# Changing a nanobody's interface with an isochorismatase-like protein

The target is a bacterial isochorismatase-like domain-containing protein.

Target sequence: MTPANAAIVLVDHQPGVLAMASSLPAKTITTNTAVLAKLGEELGIPLVITSTRENLDFLGTNFVEIQKAAPKAYASRIKRAGTLNAFDDKAFVSAVKNTGRPNLIMAGLITDVCLFHSVSSAIKAGYKVYVVADASGSTTTLADAVTYDRMRDMGAIITTTFGVLFELYPNLAIPAGQKAEGIASGAFAQ

Starting nanobody, numbered sequentially along the chain: QVQLVESGGGLVQAGGSLRLSCAASGSTSRLFLMGWYRQAPGKQRELVAAIFSSGKTLYADSVKGRFTISRGNAKNTVYLQMNSLSVEDTAVYYCAAVELDISFRRREMLFTIYWGQGTQVTVSS

Computed backbone of the complex, before any changes:
């Protein structure tokens, strides 16, 4: 995948949903998700953000790290009424199609529920899917491990936030690579 | 089915403190969170604080730094420590518990909210 042929898709990164994701430290998930959001906002990779059931105040909207990192994509987020599979929502499907990108970099909460079903539908729709494991999580490390095996069997590539960043921007000597390196360095400082 | 019993409300002077407690009974194994809402006269009920089954907490901006939610050793009891109370904190406080059910048939996460009967908190100036 390249910056010209990929889009980023973030599924249900909300405080109430993050509270279920005990498989990784919450700060790991929020920091890495912010890196992905910054790649979209600052480096121009199409970014689709979605949330579920924002009418439930204990779930909240996408957490503040996303709001700060990608205010424009956040303002345009797809607010789903309750579908587990984001691809069951017409507005979400249209937003992903409108990126015009054949490669999707996907992360979400929780791994074995909304993320899994969304990844499954994306693959069936003909997208090449890269799943960012350290920007995702579920209730247990076992749930993550089993689900990533299932996603690989379906043809997804399981990767990490820095794996995505340096696959997209492998040349750190040019301005885009330097900007990507700066985003990564800021995440380490946290 | 979950039943909630609040206690600890009352009258307190501004600047004072109160501690609310809530005990849950019944089918509590699927509780996603327990928390506190409040409703002042003429206003809508609003979330004050929640503690998730994971132990993570959430607070309304208006109470951050003043209120603390905690869970007892028995996971079915939650407490709300309310410090530095002001007249704006006057309300009926409701304990809430949220049950999560994932329905593959409906392709949805289903949340059911259970409510206590409420306890009055009155802050006098």
């Amino acid at each position: 995948m390249t910056p010209a042929n990929a889009a980023i898709v973030l599924v249900d990164h909300q405080p109430g949903v993050l509270a279920m994701a005990s498989s990784l430290p919450a700060k790991t998930i929020t920091t890495n998700t912010a890196v992905l959001a910054k790649l979209g906002e600052e480096l121009g990779i199409p970014l689709v953000i979605t949330s579920t059931r924002e009418n439930l105040d204990f779930l909240g909207t996408n957490f503040v790290e996303i709001q700060k990192a990608a205010p424009k994509a956040y303002a345009s987020r797809i607010k789903r009424a309750g579908t587990l599979n984001a691809f069951d929502d017409k507005a979400f499907v249209s937003a992903v199609k409108n990126t015009g990108r054949p490669n999707l970099i996907m992360a979400g909460l929780i791994t074995d529920v909304c993320l899994f079903h969304s990844v499954s539908s994306a693959i069936k729709a003909g997208y090449k899917v890269y799943v960012v494991a350290d920007a995702s999580g579920s209730t247990t490390t076992l749930a993550d491990a089993v689900t990533y095996d299932r996603m690989r069997d379906m043809g997804a590539i399981i990767t990490t936030t820095f794996g995505v960043l340096f696959e997209l921007y492998p040349n750190l000597a040019i301005p885009a690579g330097q900007k990507a390196e700066g985003i990564a360095s800021g995440a380490f400082a946290q | 089915q979950v039943q909630l019993v609040e206690s600890g409300g009352g009258l307190v002077q501004a600047g004072g403190s109160l501690r609310l407690s809530c005990a849950a009974s019944g089918s509590t194994s699927r509780l996603f969170l327990m928390g506190w809402y409040r409703q002042a006269p003429g206003k809508q009920r609003e979330l004050v604080a929640a503690i998730f089954s994971s132990g993570k907490t959430l607070y309304a901006d208006s109470v951050k730094g003043r209120f603390t939610i905690s869970r007892g050793n028995a996971k079915n009891t939650v407490y709300l420590q309310m410090n530095s109370l002001s007249v704006e904190d006057t309300a009926v406080y409701y304990c809430a518990a949220v049950e999560l059910d994932i329905s593959f048939r409906r392709r949805e996460m289903l949340f059911t909210i259970y409510w206590g009967q409420g306890t009055q908190v009155t802050v006098s100036s």

All structures and shifts in binding described here are computational predictions, not experimental observations.

## Along the CDR3 loop

What happens on changing phenylalanine 104 to asparagine in the binder's CDR3 loop? The change is predicted to be harmless, with no gain either. Phe104 only grazes the target's His117, and Asn104 makes no lasting contact, so there seems to be little to lose. The parent sequence, meaning the best design so far, stays as it is.

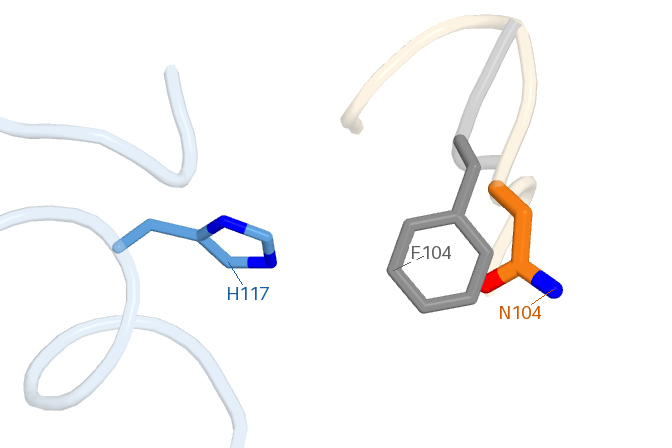
Phenylalanine 104 to asparagine near the target's His117, with the old side chain in gray, the new one in orange and the target's residues in blue. Here and below, any dashes link polar atoms that lie close in one sampled model; a bond that most other predictions lack is treated as absent in the text.

What about valine 98 to tyrosine together with phenylalanine 111 to glutamate? Predicted binding is far weaker, and the pair is dropped. Both original CDR3 residues rest against the target's Phe58, and Phe111 also meets its Arg53, Leu56 and Leu59. The mutant cannot be placed reliably on the target. Crowding at 98 or a charge in a largely greasy patch could each be responsible.

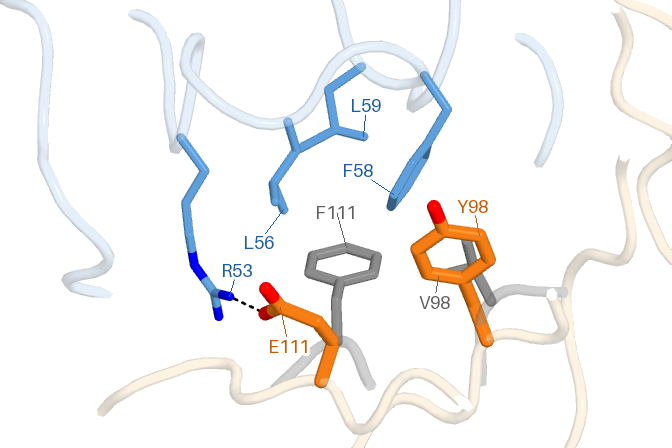
Valine 98 to tyrosine and phenylalanine 111 to glutamate, with the target's Arg53, Leu56, Phe58 and Leu59.

Do serine 103 to threonine and leucine 110 to isoleucine make a difference? Predicted affinity is about the same, so neither is kept. Position 103 gives up a faint touch on the target's Leu84, while either side chain at 110 just brushes its Arg53. Both positions appear peripheral.

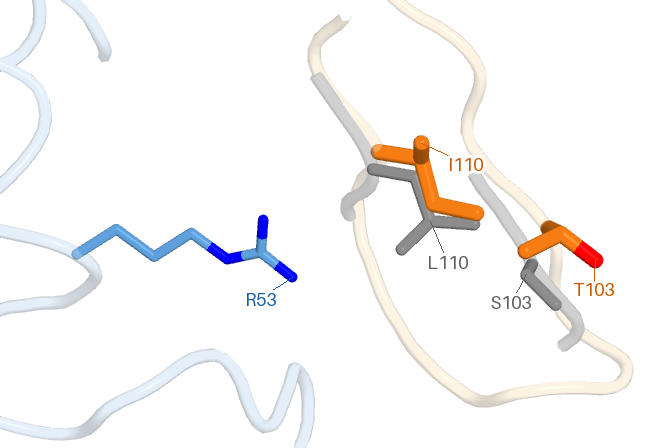
Serine 103 to threonine and leucine 110 to isoleucine, with the target's Arg53.

## Around the target's Met20, Phe58 and Leu84

How does the binder respond to phenylalanine 32 to methionine in CDR1, plus arginine 107 to tyrosine in CDR3? Predicted affinity decreases, and the parent sequence stands. Met32 still lies against the target's Met20 and Phe58. Tyr107 keeps the backbone hydrogen bond to the target's Leu84 but, being uncharged, loses the salt bridge to its Asp88. The bridge from binder Glu108 to target Arg53 also disappears. Lost charge pairing is a plausible cause, though this mutant cannot separate the two changes.

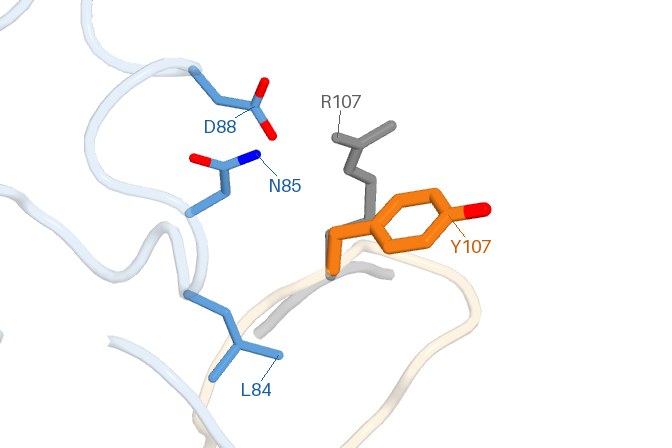
Arginine 107 to tyrosine, with the target's Leu84, Asn85 and Asp88.

What comes of leucine 100 to isoleucine with phenylalanine 104 to leucine? Predicted binding hardly moves, and this CDR3 pair is left behind. Ile100 sits more snugly against the target's Met20 than leucine does, and Leu104 skims its Leu84 and His117. A closer contact need not bring a net gain.

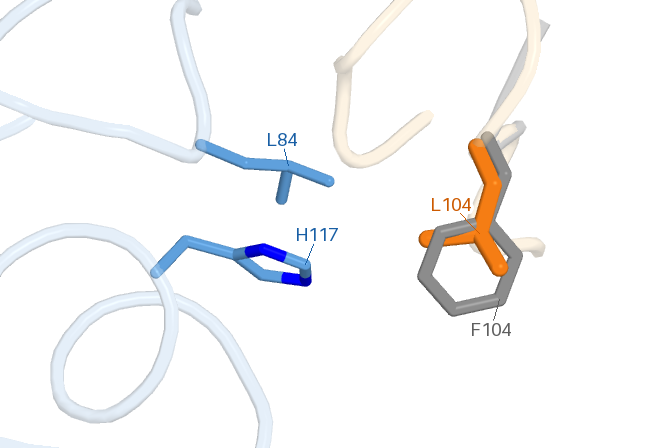
Phenylalanine 104 to leucine, with the target's Leu84 and His117.

Does changing leucine 33 to isoleucine in CDR1 matter? It is predicted to be harmful, so leucine stays. Either residue contacts the target's Phe58, but in the mutant the binder's neighboring Phe32 loses touch with that ring. Isoleucine branches closer to the backbone and may nudge the loop, at a cost that a new contact between binder Ile102 and target Val113 apparently does not cover.

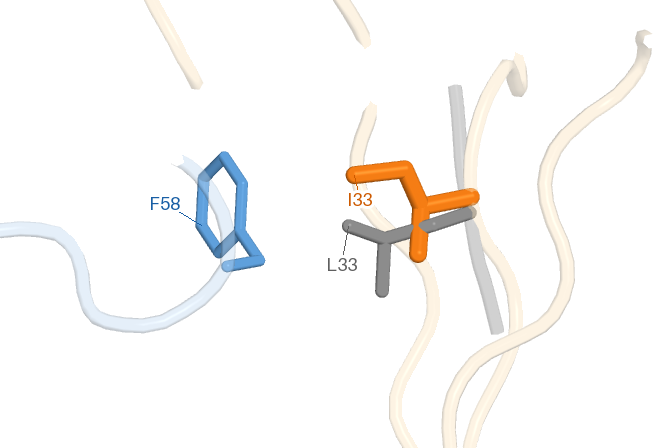
Leucine 33 to isoleucine, with the target's Phe58.

How does serine 54 to tyrosine in CDR2 fare alongside glutamate 108 to isoleucine in CDR3? Predicted affinity decreases sharply, and both are discarded. Ser54's hydrogen bond to the backbone of the target's Ala19 gives way to a tyrosine contact with its Thr139. Glu108's salt bridge to the target's Arg53 gives way to an isoleucine contact with its Gly82. The binder also loses some packing on the target's Asp57 and Phe58. Either change could be to blame.

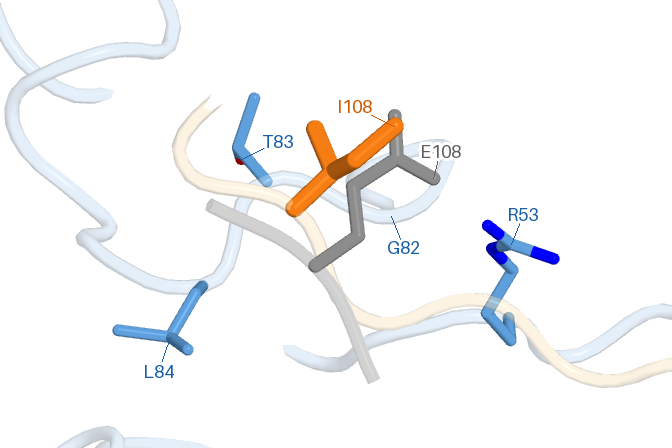
Glutamate 108 to isoleucine, with the target's Arg53, Gly82, Thr83 and Leu84.

What does phenylalanine 32 to tyrosine do? Predicted binding is stronger, and this mutant becomes the parent sequence. The ring still lies against the target's Met20 and Phe58, while the added hydroxyl forms a hydrogen bond to the backbone of its Gly16. Binder Ile102 also picks up target Val113. The gain probably comes from adding a polar anchor while preserving the aromatic packing.

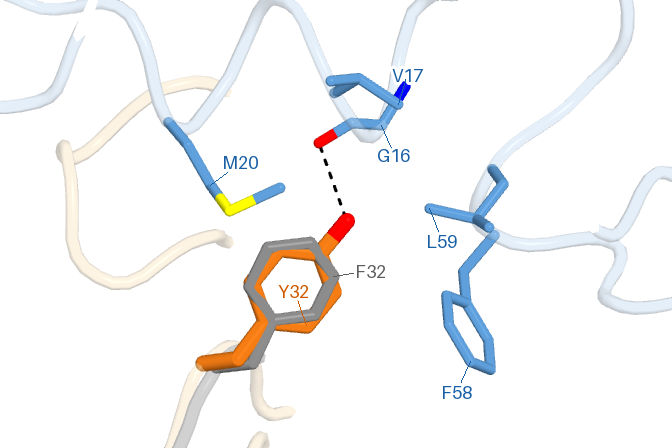
Phenylalanine 32 to tyrosine, with the target's Gly16, Met20 and Phe58.

And lysine 56 to phenylalanine in CDR2, combined with valine 98 to tryptophan? The pair is predicted to be very harmful and is not kept. Phe56 retains lysine's contact with the target's Ala19 but loses the hydrogen bond to the backbone of its Leu18. Trp98 reaches the target's Leu56 as well as Phe58, yet may be too bulky for a space that suits valine. The individual costs are unresolved.

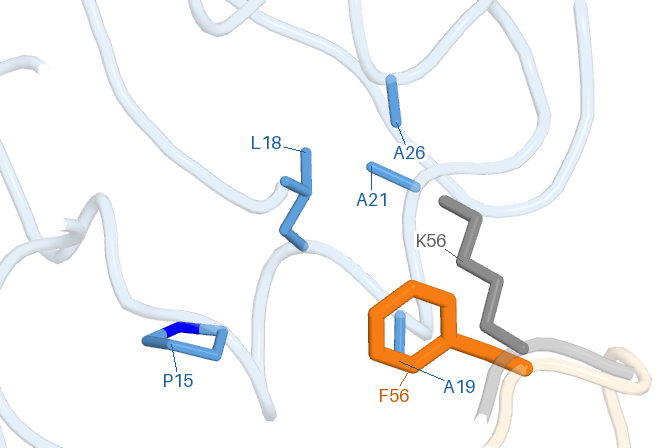
Lysine 56 to phenylalanine, with target residues including Leu18 and Ala19.

What follows from changing tyrosine 32 to arginine? Predicted binding is weaker, so Tyr32 remains. Arg32 finds no stable partner, giving up both the hydrogen bond to the target's Gly16 and the packing on its Met20 and Phe58. A flexible, charged side chain seems poorly matched to this nonpolar surface.

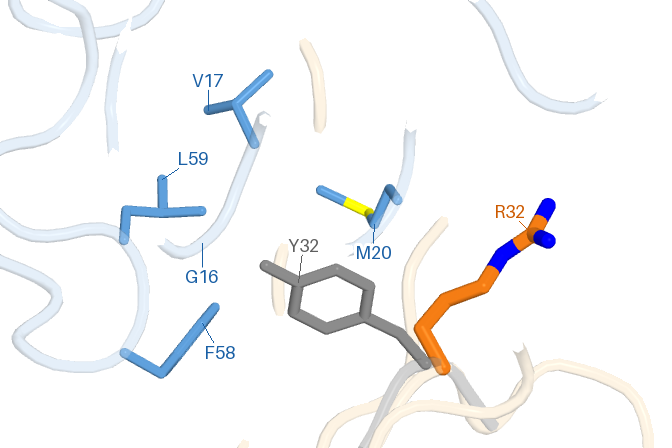
Tyrosine 32 to arginine, with the target's Gly16, Met20 and Phe58.

## CDR3 beside the target's Arg53 and Gly82

What is the effect of glutamate 108 to leucine? Predicted affinity decreases, leaving the parent sequence unchanged. In the current parent, Glu108 only brushes the target's Gly82 and Leu84, whereas Leu108 settles against that glycine. These contacts do not explain the loss.

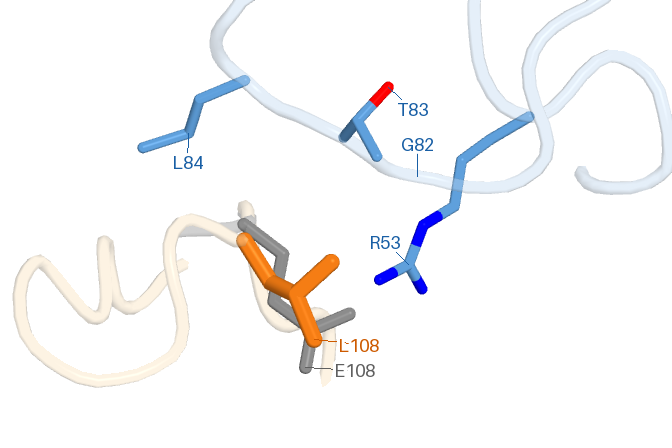
Glutamate 108 to leucine, with the target's Arg53, Gly82, Thr83 and Leu84.

What if glutamate 108 to leucine comes with phenylalanine 111 to tyrosine? Together they are predicted to be helpful, and both enter the parent sequence. Tyr111 keeps the ring's contacts with the target's Leu56, Phe58 and Leu59 and adds its Arg53, while Leu108 touches the target only lightly. Elsewhere, binder Met109 gains a backbone hydrogen bond with target Gly82, and binder Tyr32 reaches target Leu59. Because Leu108 alone is predicted to be harmful, Tyr111 probably supplies the benefit, at least in this pairing.

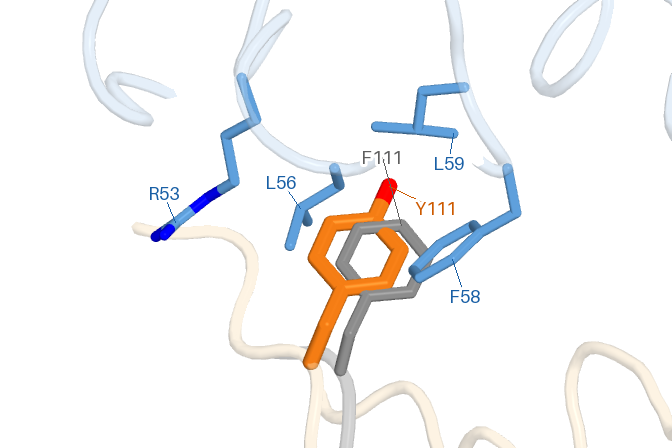
Phenylalanine 111 to tyrosine, with the target's Arg53, Leu56, Phe58 and Leu59.

## Across CDR2 and CDR3

How does leucine 58 to methionine in the binder's CDR2 turn out? Predicted affinity increases, and the change is carried forward. In the parent sequence, this leucine scarcely reaches the target's Phe58. Methionine nestles against both that ring and the target's Pro15, suggesting that a longer, more flexible nonpolar chain closes a gap.

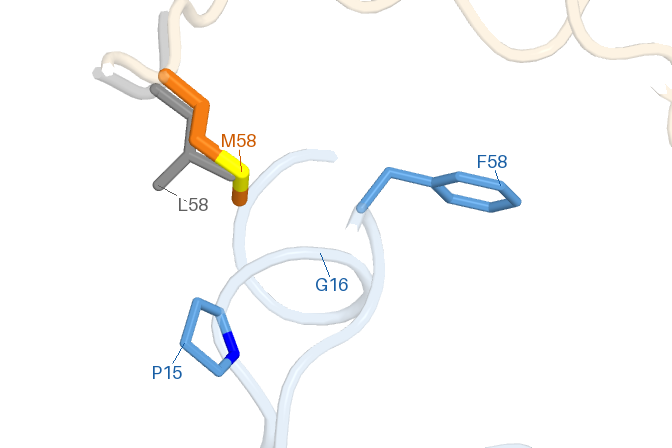
Leucine 58 to methionine, with the target's Pro15, Gly16 and Phe58.

What about serine 53 to isoleucine in CDR2 with methionine 109 to lysine in CDR3? Predicted binding is much weaker, and neither is adopted. The binder's Ser53 makes little contact, but its Met109 rests on the target's Leu84 and Val113 and uses its backbone to hydrogen bond with the target's Arg53 and Gly82. Putting a charge against those nonpolar side chains may be costly. However, the mutant has no dependable modelled position, and Ile53 could contribute too.

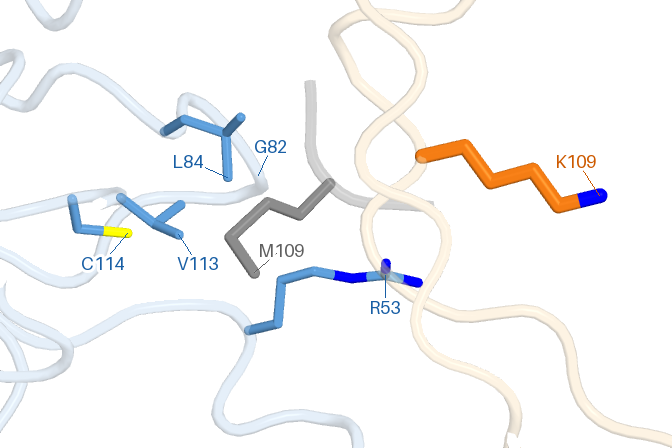
Methionine 109 to lysine, with the target's Arg53, Gly82, Leu84 and Val113.

Does phenylalanine 104 to leucine matter on its own? It is predicted to be harmless but offers no advantage, so Phe104 stays. The ring has no consistent contact in this parent, and leucine merely grazes the target's Leu84 and His117, as expected of a position on the rim.

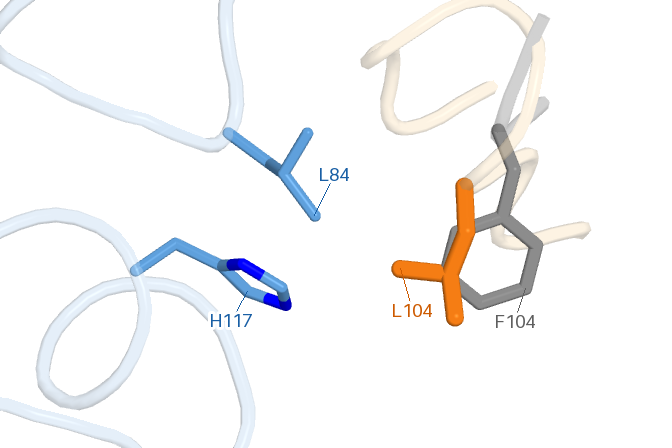
Phenylalanine 104 to leucine, beside the target's Leu84 and His117.

What does arginine 107 to tyrosine do by itself? Predicted affinity decreases steeply, and arginine is retained. Tyr107 preserves the backbone hydrogen bond with the target's Leu84 and adds packing on its Leu84 and His117, but the salt bridge to its Asp88 is gone. The binder's Phe52 and Ser54 also lose contact with the target's Met20. Extra packing apparently cannot replace the charge pair.

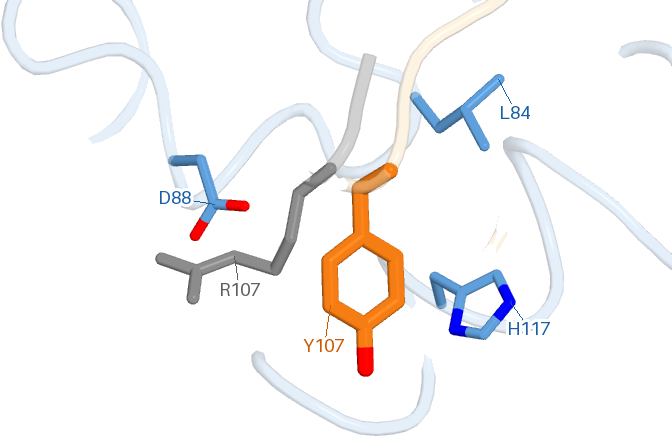
Arginine 107 to tyrosine, with the target's Leu84, Asp88 and His117.

How does the binder take valine 98 to methionine? The change is predicted to be very harmful, so valine stays. Met98 keeps the contact with the target's Phe58 and adds its Leu56, but CDR2 loses packing on the target's Met20, and binder Met109 comes away from target Leu84. A larger residue here may shift how the whole binder sits, which would also fit the mutants containing Tyr98 and Trp98.

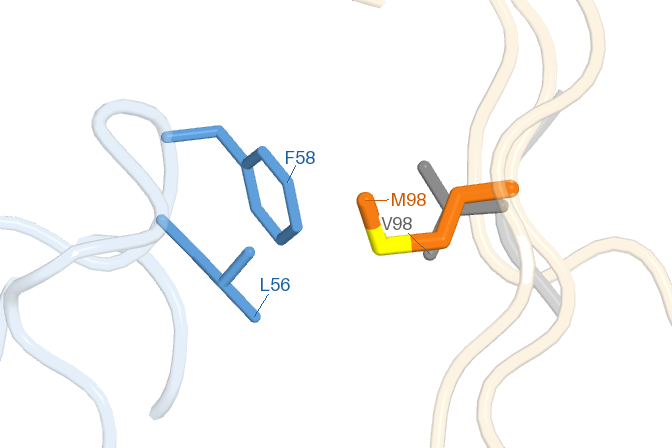
Valine 98 to methionine, with the target's Leu56 and Phe58.

## The whole interface

The best design combines phenylalanine 32 to tyrosine, leucine 58 to methionine, glutamate 108 to leucine and phenylalanine 111 to tyrosine. Its predicted binding is far stronger than the starting nanobody's, and its interface is modelled with confidence.

Final sequence: QVQLVESGGGLVQAGGSLRLSCAASGSTSRLYLMGWYRQAPGKQRELVAAIFSSGKTMYADSVKGRFTISRGNAKNTVYLQMNSLSVEDTAVYYCAAVELDISFRRRLMLYTIYWGQGTQVTVSS

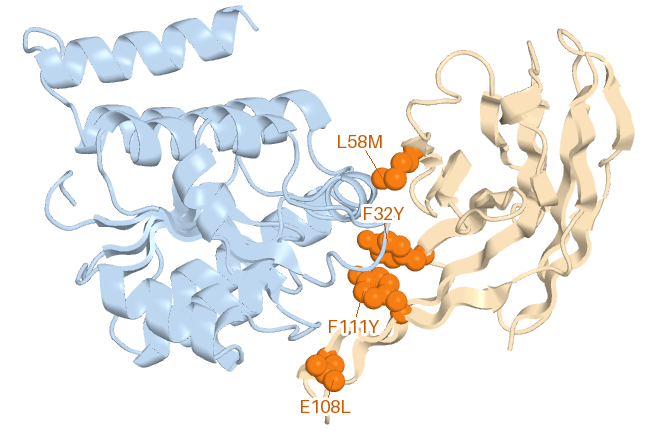
The final complex, with the target in pale blue, the binder in pale orange and the side chains that differ from the start as orange spheres.

The predictions favor a binder that surrounds the target's Phe58 with well-fitted nonpolar and aromatic side chains: tyrosine at 32 and 111, leucine at 33, methionine at 58 and a compact valine at 98. They also favor arginine at 107, paired with the target's Asp88, and probably methionine at 109 against its Leu84 and Val113. The binder's Tyr37 and Ser54 supply hydrogen bonds to the target's Asp57 and Ala19, respectively, though neither is tested alone. Leu108 is supported only alongside Tyr111.

Binder positions 100, 103, 104 and 110 tolerate the changes tried, without predicted gain. The predictions argue against enlarging 98, putting isoleucine at 33, replacing the ring at 32 or removing the positive charge at 107. Less certainly, since the evidence comes from paired changes, they also discourage charges at 109 and 111 and bulky rings at 54 and 56.